The target was a nucleotidyltransferase from Sinirhodobacter.

Target sequence: MGDVPEKPSQALMQGRHVIRQLVAQHRASNPRVFGSVLRREDGEDSDLDILVDPMPQTTLFDLGGLQEALEEALDVRVDVRTPRDLPERVRYRVLSEAVPV

Starting minibinder sequence: SLEGLSLPERKAVASRTRLRIIREKKEYVRMKEAAIAELERRLRAAEALGPGALREQKKLRGMLRWLRKTAAMYRAQIAELEAEEAEYQREQ

Predicted complex (target, then binder):
Amino acid sequence: MGDVPEKPSQALMQGRHVIRQLVAQHRASNPRVFGSVLRREDGEDSDLDILVDPMPQTTLFDLGGLQEALEEALDVRVDVRTPRDLPERVRYRVLSEAVPV
Amino acid sequence: SLEGLSLPERKAVASRTRLRIIREKKEYVRMKEAAIAELERRLRAAEALGPGALREQKKLRGMLRWLRKTAAMYRAQIAELEAEEAEYQREQ
Repeated sequence: MGDVPEKPSQALMQGRHVIRQLVAQHRASNPRVFGSVLRREDGEDSDLDILVDPMPQTTLFDLGGLQEALEEALDVRVDVRTPRDLPERVRYRVLSEAVPV
Repeated sequence: SLEGLSLPERKAVASRTRLRIIREKKEYVRMKEAAIAELERRLRAAEALGPGALREQKKLRGMLRWLRKTAAMYRAQIAELEAEEAEYQREQ
């Protein structure tokens, strides 16, 4: 009860270990955060924006399953992205600013 | 490197790069569409099993949500790039 996060930054603080674990279990690596959580501008309705690197064997099923698993574990909305998913005009900036989980 | 290129040459390089990116994104959209179709088949099979497969159904719906959302994002990015290319072509 008392440990249920009210917003994404809280979920990140409480769940860093489980995030690393789930990312590895879904054959991805290098979990990082970006977006409003990074700037401490997140509210209860914000997504937790997580960037991961797929491996050569990583499937789209792995990536879709990862987002579902993270939402279930963290009890907040999660938006899983890969570098390939980022629009080109913002990709460099997002990759440069993202902070490891 | 764009150093030493005239403005028209820089715009031509940008156009070629844009067209390559459009092709790559369209290929990835087709991959996502194929994955969606496969997951839809699995979801129908899991639904036919009823309550004994509720966890599998939830997992498949979650994966479909991610694939559909990201495919839509790619389609929007493609549309933007195609509009930029169309503007470039009008200027030629």

All structures and binding effects described here were predicted by computer, and none was measured.

The first variant, E38T+L39F+R55N, was predicted to destabilize the complex greatly relative to the starting design. On the binder's first helix, Phe39 lay against the target's Phe61 as leucine had, while Thr38 lost glutamate's faint touch on that ring. Position 55, on the second helix, had no lasting contact before or after. Elsewhere, binder Ala35 left Phe61, and binder Lys58 and Arg65 lost their salt bridges to target Glu68. The bulkier Phe39 may have pushed the surfaces apart, though no swap was tested alone. The starting design remained the current lead.

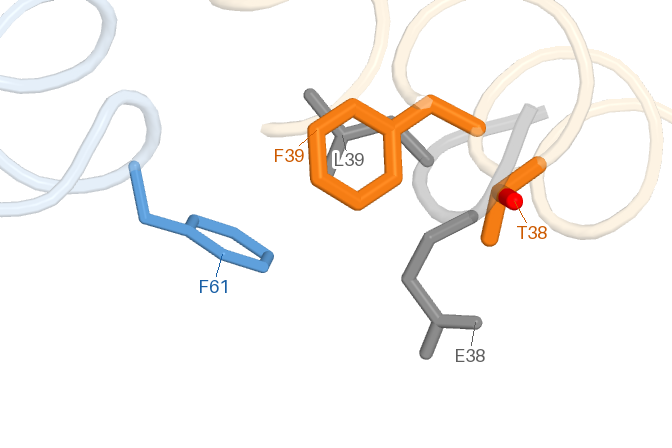
L39F and E38T beside target Phe61, with old side chains in gray, new ones in orange and target residues in blue. The close-ups each come from a single predicted structure, whose polar contacts are dashed; the discussion ignores those that don't recur across predictions.

The predicted affinity conferred by R42W+K69N roughly equaled that of the current lead. Binder Trp42 rested against target Phe61, which arginine had only grazed, and binder Met73 gained contact with target Asp85. However, the shorter, neutral Asn69 gave up lysine's salt bridge to target Asp79. A gain may have offset a loss, or neither may have mattered much. The swaps were not kept.

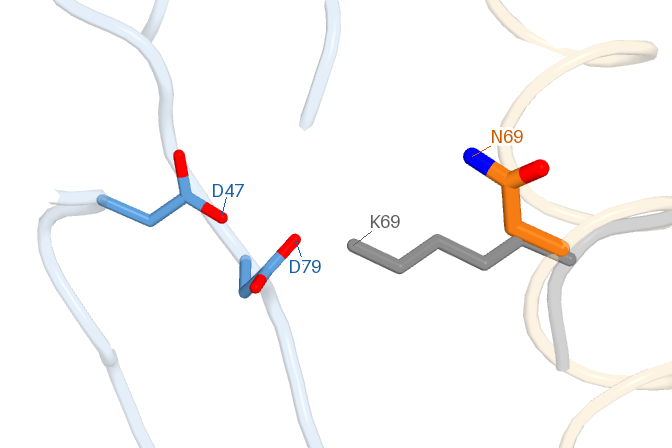
K69N with target Asp47 and Asp79.

Bearing L39F+Q77M, the binder was expected to bind far less strongly than the current lead. Its Gln77, on the second helix, had hydrogen-bonded to the backbone of target Asp85 and leaned on target Pro87. A methionine side chain cannot donate that bond, and Phe39 again added bulk beside target Phe61. The variant could not be placed reliably on the target, so both explanations were inferences from the old contacts.

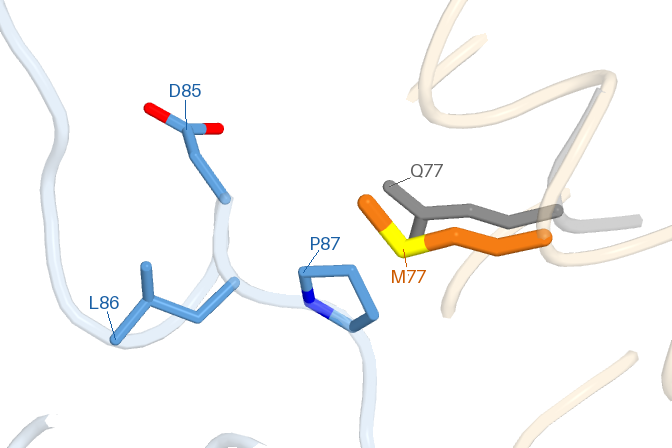
Q77M with target Asp85, Leu86 and Pro87.

For Y28F+K32R+Q77N, modelled affinity stayed at about the level of the current lead, which was retained. On the binder's first helix, Phe28 still met target Arg84 but left target Leu60, while Arg32 settled against Leu60 and paired with target Asp85, both of which lysine had scarcely reached. The shorter Asn77 lost the binder's hydrogen bond from that position to the Asp85 backbone. That bond therefore seemed dispensable, at least alongside these other swaps.

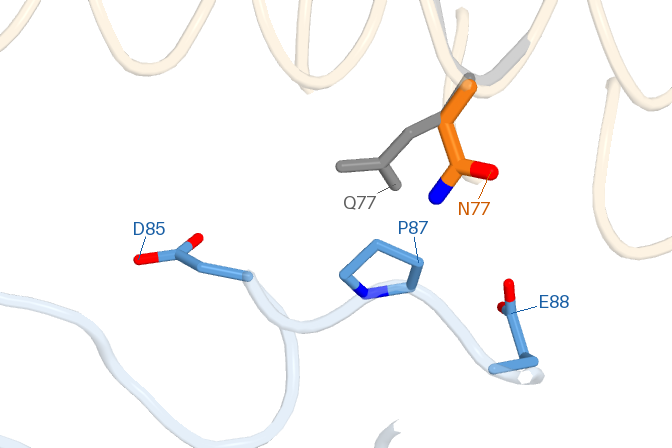
Q77N with target Asp85, Pro87 and Glu88.

K25Y+W66V sharply weakened predicted affinity compared with the current lead, and no trustworthy bound arrangement emerged. Binder Trp66 had nestled among target Leu60, Leu63, Gly64 and Gln67 while hydrogen-bonding to the backbone of target Val80. Valine can neither cover so broad a surface nor supply that bond. This was a likely cause, although Tyr25 also removed the binder charge that had paired with target Glu88.

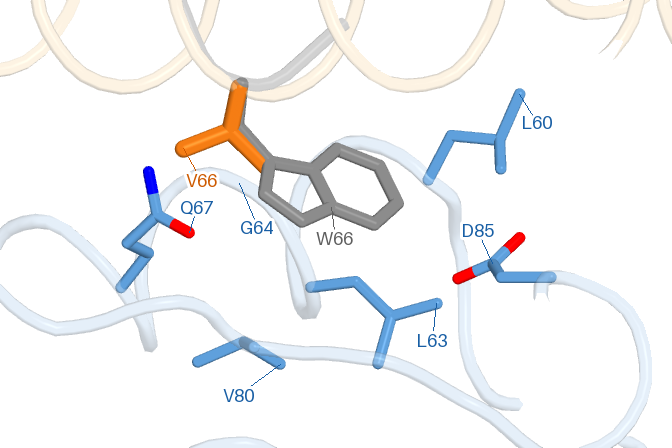
W66V overlaid on the current lead's pose, with target Leu60, Leu63, Gly64, Gln67, Val80 and Asp85.

With K58P+G62E+K69Y installed, the design was predicted to be a far poorer binder than the current lead, with no dependable placement. All three swaps lay on the second helix. They removed the lysines that had paired with target Glu68, Glu72 and Asp79, and put a negative charge where binder Gly62 had brushed Glu68. Charge repulsion was plausible, as was distortion by proline, which lacks the backbone hydrogen needed for regular helical bonding.

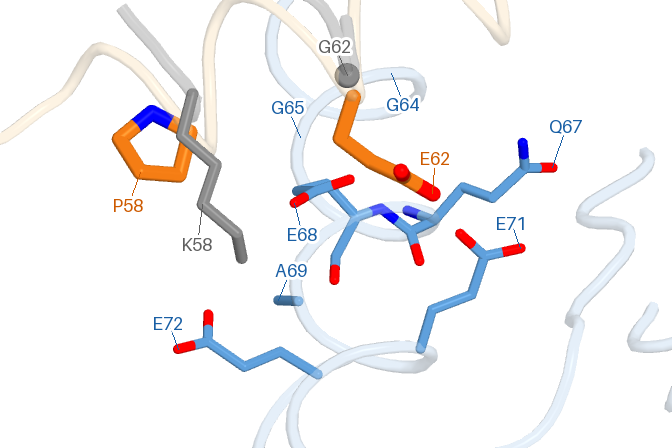
G62E and K58P overlaid on the current lead's pose, with target residues including Gly64, Glu68, Glu71 and Glu72.

A35V+K58R+Y74H left the computed stability of the complex about unchanged, and the current lead stood. Binder Val35 reached target Leu60 as well as Phe61, and Arg58 preserved the salt bridges to target Glu68 and Glu72. Binder His74 kept a hydrogen bond to target Asp85 but lost tyrosine's bonds to the target backbone. Binder Tyr28 and Lys32 picked up Asp85, while binder Ile21, Met73 and Gln77 shed contacts, suggesting a roughly even exchange.

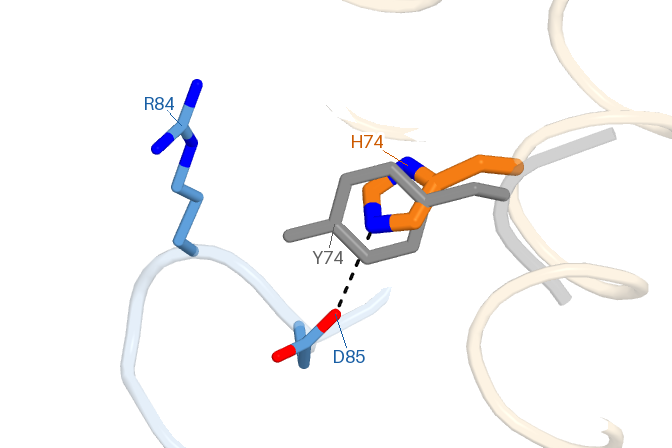
Y74H with target Arg84 and Asp85.

The affinity predicted for K32D+L39F+K58I trailed that of the current lead by a wide margin, and how the variant would sit remained uncertain. Binder Asp32 put an acid near target Asp85, and Ile58 could not pair with the target's glutamates. This was also the third large setback involving Phe39, which cast suspicion on an aromatic ring there without proving it responsible.

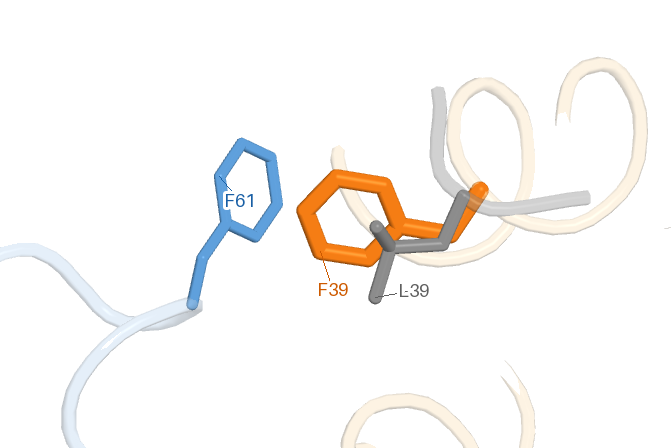
L39F overlaid on the current lead's pose, beside target Phe61.

Carrying L67A+Y74H, the binder was modelled as binding much less strongly than the current lead. Its Leu67 had rested on target Leu60, which alanine no longer reached. Binder Ala35 also lost target Phe61, although binder Arg42 gained it, and binder Lys58 lost target Glu72. Because His74 still bonded to target Asp85 and had been tolerated earlier, the missing hydrophobic contact at position 67 was the likelier cause.

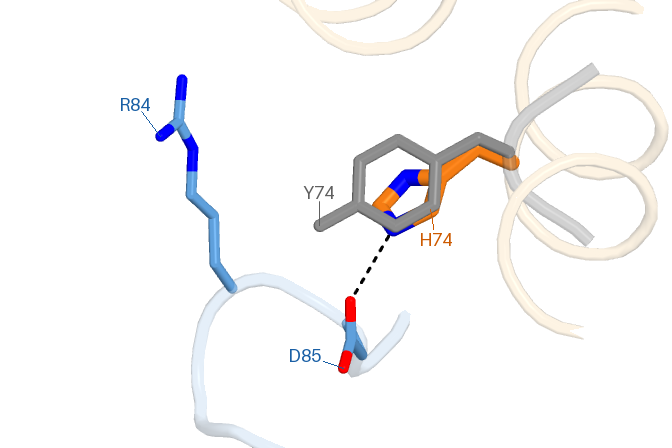
Y74H beside the target's Arg84 and Asp85.

For K25E+Y28M, predicted affinity was greatly diminished versus the current lead. Reversing the charge at binder position 25 relieved a like-charge approach to target Arg91, but traded the salt bridge with target Glu88 for a backbone hydrogen bond. Binder Met28 kept target Arg84 and lost Leu60, as Phe28 had in a tolerated variant, so that loss alone was a poor explanation. An acid near Glu88 may have mattered more, as may the hydrogen bonds to target Asp85 that binder Tyr74 and Gln77 lost.

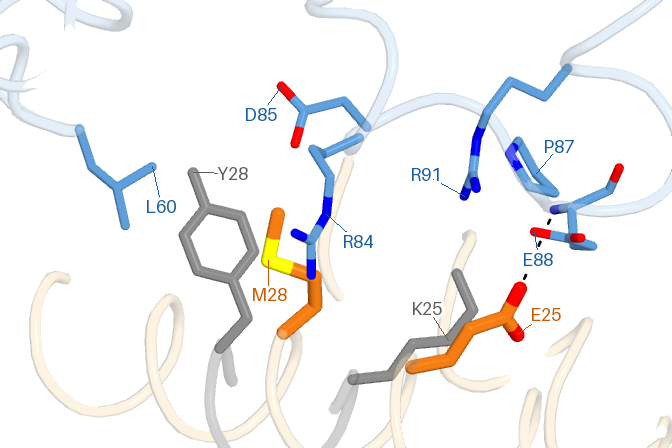
K25E and Y28M with target Leu60, Arg84, Asp85, Pro87, Glu88 and Arg91.

A35R+L67A severely weakened computed affinity relative to the current lead and yielded no convincing complex. Binder Ala35 and Leu67 had covered the target's neighboring Phe61 and Leu60 from separate helices. A long, charged arginine probably suited that hydrophobic patch poorly, but L67A had already appeared in a large setback, so arginine's share was unknown.

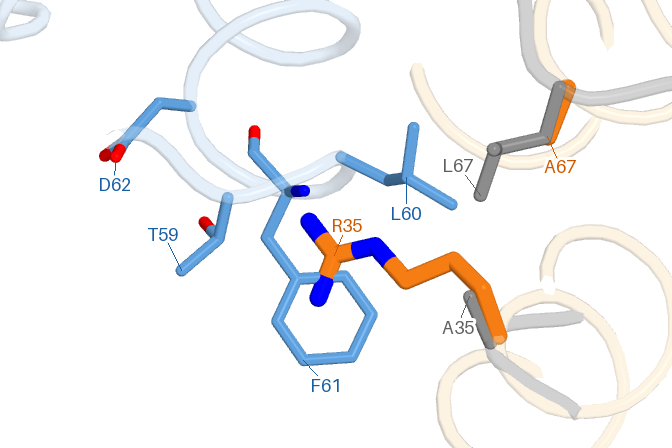
A35R and L67A overlaid on the current lead's pose, with target Thr59, Leu60, Phe61 and Asp62.

With P8A+G62R+Y74H in place, the design was predicted to be a better binder, and it became the current lead with all three swaps. Where glycine had offered almost nothing, binder Arg62 lay along target Glu68 and formed salt bridges with Glu68, Glu71 and Glu72. Binder Lys58 and Arg65 relinquished Glu68, and binder Trp66 lost target Leu60. Binder His74 held target Asp85, now joined by binder Lys32, while position 8 stayed out of contact. Arginine's reach into the acidic cluster was the most plausible source of the gain, though it was not isolated.

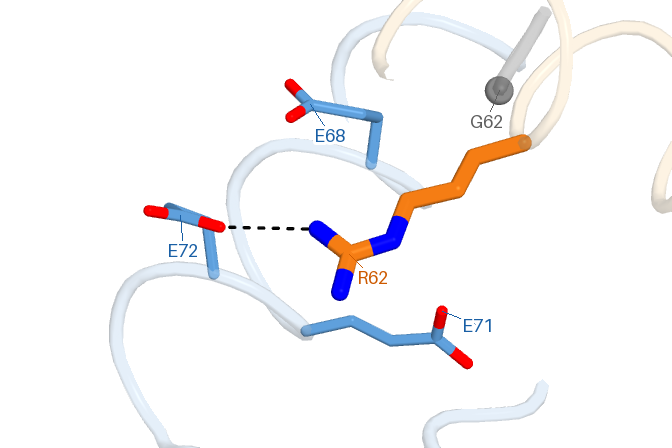
G62R with target Glu68, Glu71 and Glu72.

Made on this new lead, A35L+R62T+M73I was predicted to destabilize the complex greatly. Binder Thr62 touched target Gln67 and Glu68 but had no charge for salt bridges. Binder Leu35 kept target Leu60 but lost Phe61, and binder Glu38 also lost that ring. The branched Ile73 only skimmed target Arg81, where the binder's flexible methionine had rested. Several parts of the interface thus loosened together, and any could have contributed.

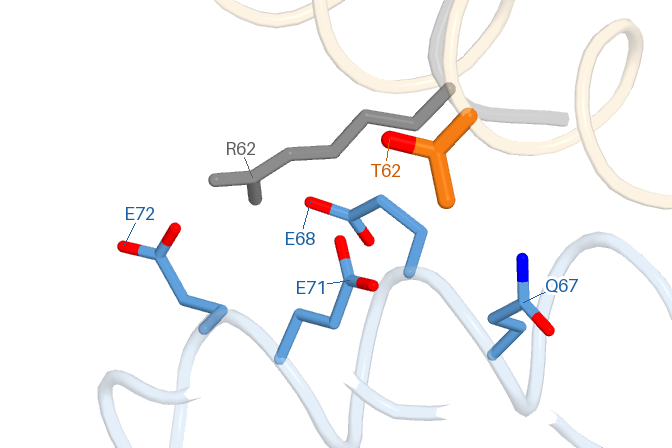
R62T with target Gln67, Glu68, Glu71 and Glu72.

The affinity expected from A35H+Q77Y fell far below that of the current lead, and no reliable binding geometry was found. Binder Ala35 had fitted against target Leu60 and Phe61, and binder Gln77 against target Pro87. Both swaps introduced rigid rings that may not have fitted. At position 35, valine had been tolerated, whereas arginine, leucine and histidine had each accompanied large losses, suggesting limited room.

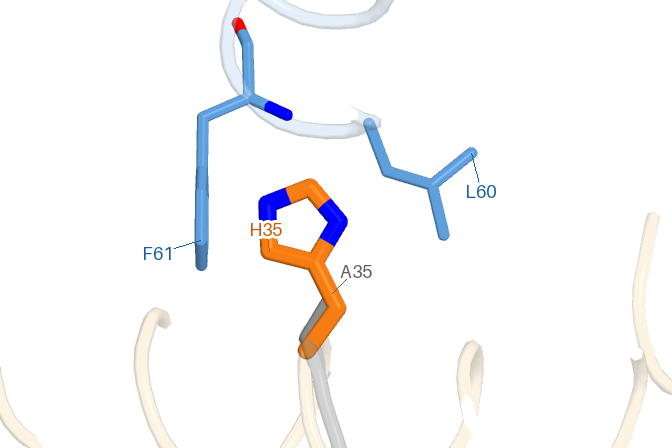
A35H overlaid on the current lead's pose, with target Leu60 and Phe61.

Bearing E24L+K58R+L67Y, the binder was predicted to bind far more weakly than the current lead, and its position on the target was unresolved. Binder Glu24 had hardly met target Arg84, and K58R had been tolerated before, so suspicion fell on Tyr67. Its large, polar-tipped ring may have fitted target Leu60 poorly. Together with the alanine variants, this suggested a need for a medium-sized hydrophobic side chain.

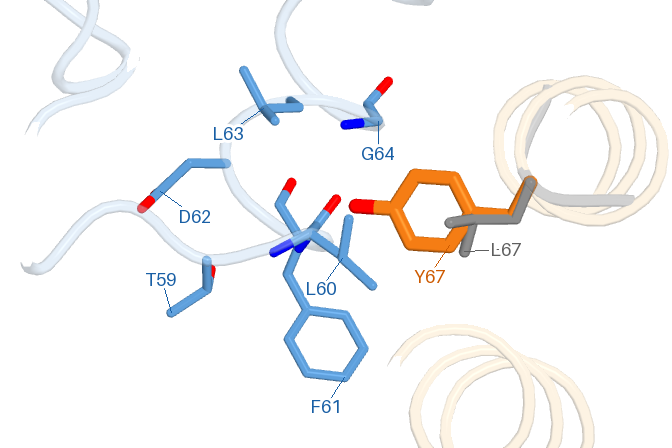
L67Y overlaid on the current lead's pose, with target Thr59 through Gly64.

For K32R+E38Q, predicted affinity improved over the current lead, and both swaps were carried forward. Binder Arg32 touched target Leu60 and paired with Asp85 just as lysine had, and binder Gln38 lay on target Phe61 just as glutamate had, so these contacts alone did not explain the gain. Elsewhere, binder Tyr28 gained a hydrogen bond to target Arg84, binder Arg62 settled against target Glu71, and binder Trp66 recovered Leu60. Removing a charge beside the hydrophobic patch may have helped the interface close.

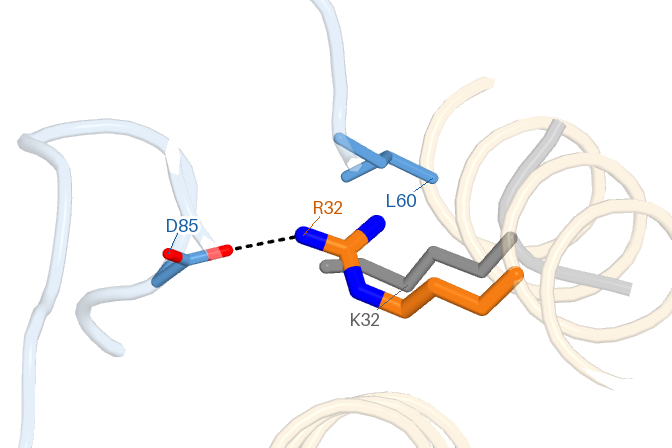
K32R with target Leu60 and Asp85.

Q38E+M73I weakened modelled affinity relative to the current lead and was set aside. The restored binder Glu38 still lay on target Phe61, while binder Ile73 again made only glancing contact with target Arg81. Either the returning charge or the loss of methionine's reach could have accounted for the decline.

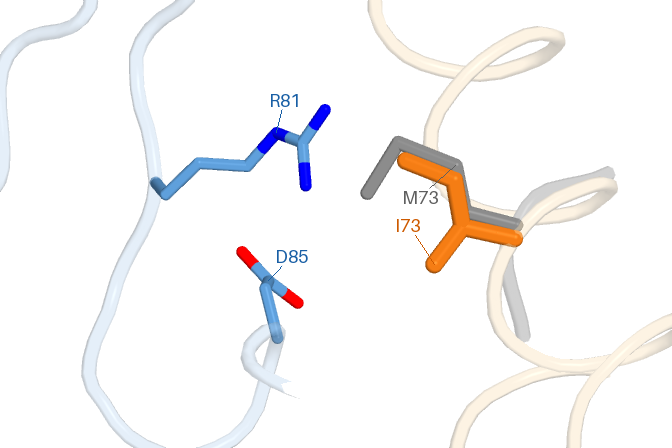
M73I with target Arg81 and Asp85.

The best design overall was therefore P8A+K32R+E38Q+G62R+Y74H. It was predicted to bind better than the starting design, and its interface was modelled with confidence.

Final sequence: SLEGLSLAERKAVASRTRLRIIREKKEYVRMREAAIAQLERRLRAAEALGPGALREQKKLRRMLRWLRKTAAMHRAQIAELEAEEAEYQREQ

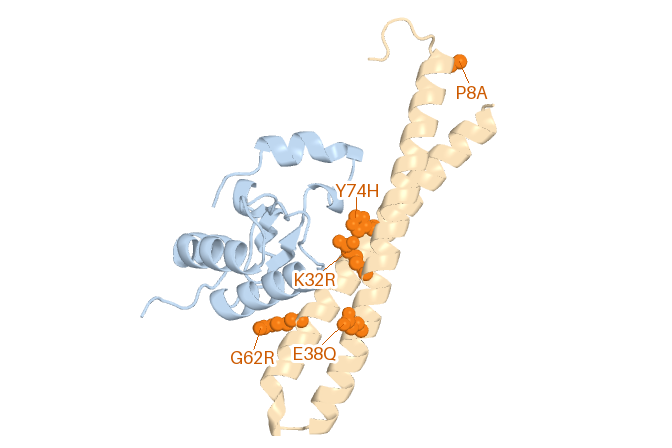
The whole final complex, with the target in pale blue, the binder in pale orange and side chains that differ from the start as orange spheres.

The predictions favored a close hydrophobic fit around the target's Leu60 and Phe61. The binder supplied it with a broad Trp66 that also bonded to the target backbone, medium-sized Leu39, Met63 and Leu67, a small Ala35 and a neutral Gln38. Around that patch they favored positive side chains facing the target's acids: binder Arg62 and Lys58 at the cluster of Glu68, Glu71 and Glu72, and binder Arg32 at Asp85. Binder Tyr28, flexible Met73 and a hydrogen-bonding histidine or tyrosine at 74 covered the target's Arg81, Arg84 and Asp85, while binder Lys69 and Gln77 appeared replaceable in some combinations.

The predictions disfavored variants that shrank binder Trp66, resized Leu67, put large side chains at 35 or phenylalanine at 39, or placed isoleucine at 73 or proline within the second helix. They also disfavored variants that set acids at binder positions 25, 32 or 62, opposite the target's own. Since every variant combined swaps, these preferences for individual positions remained inferences.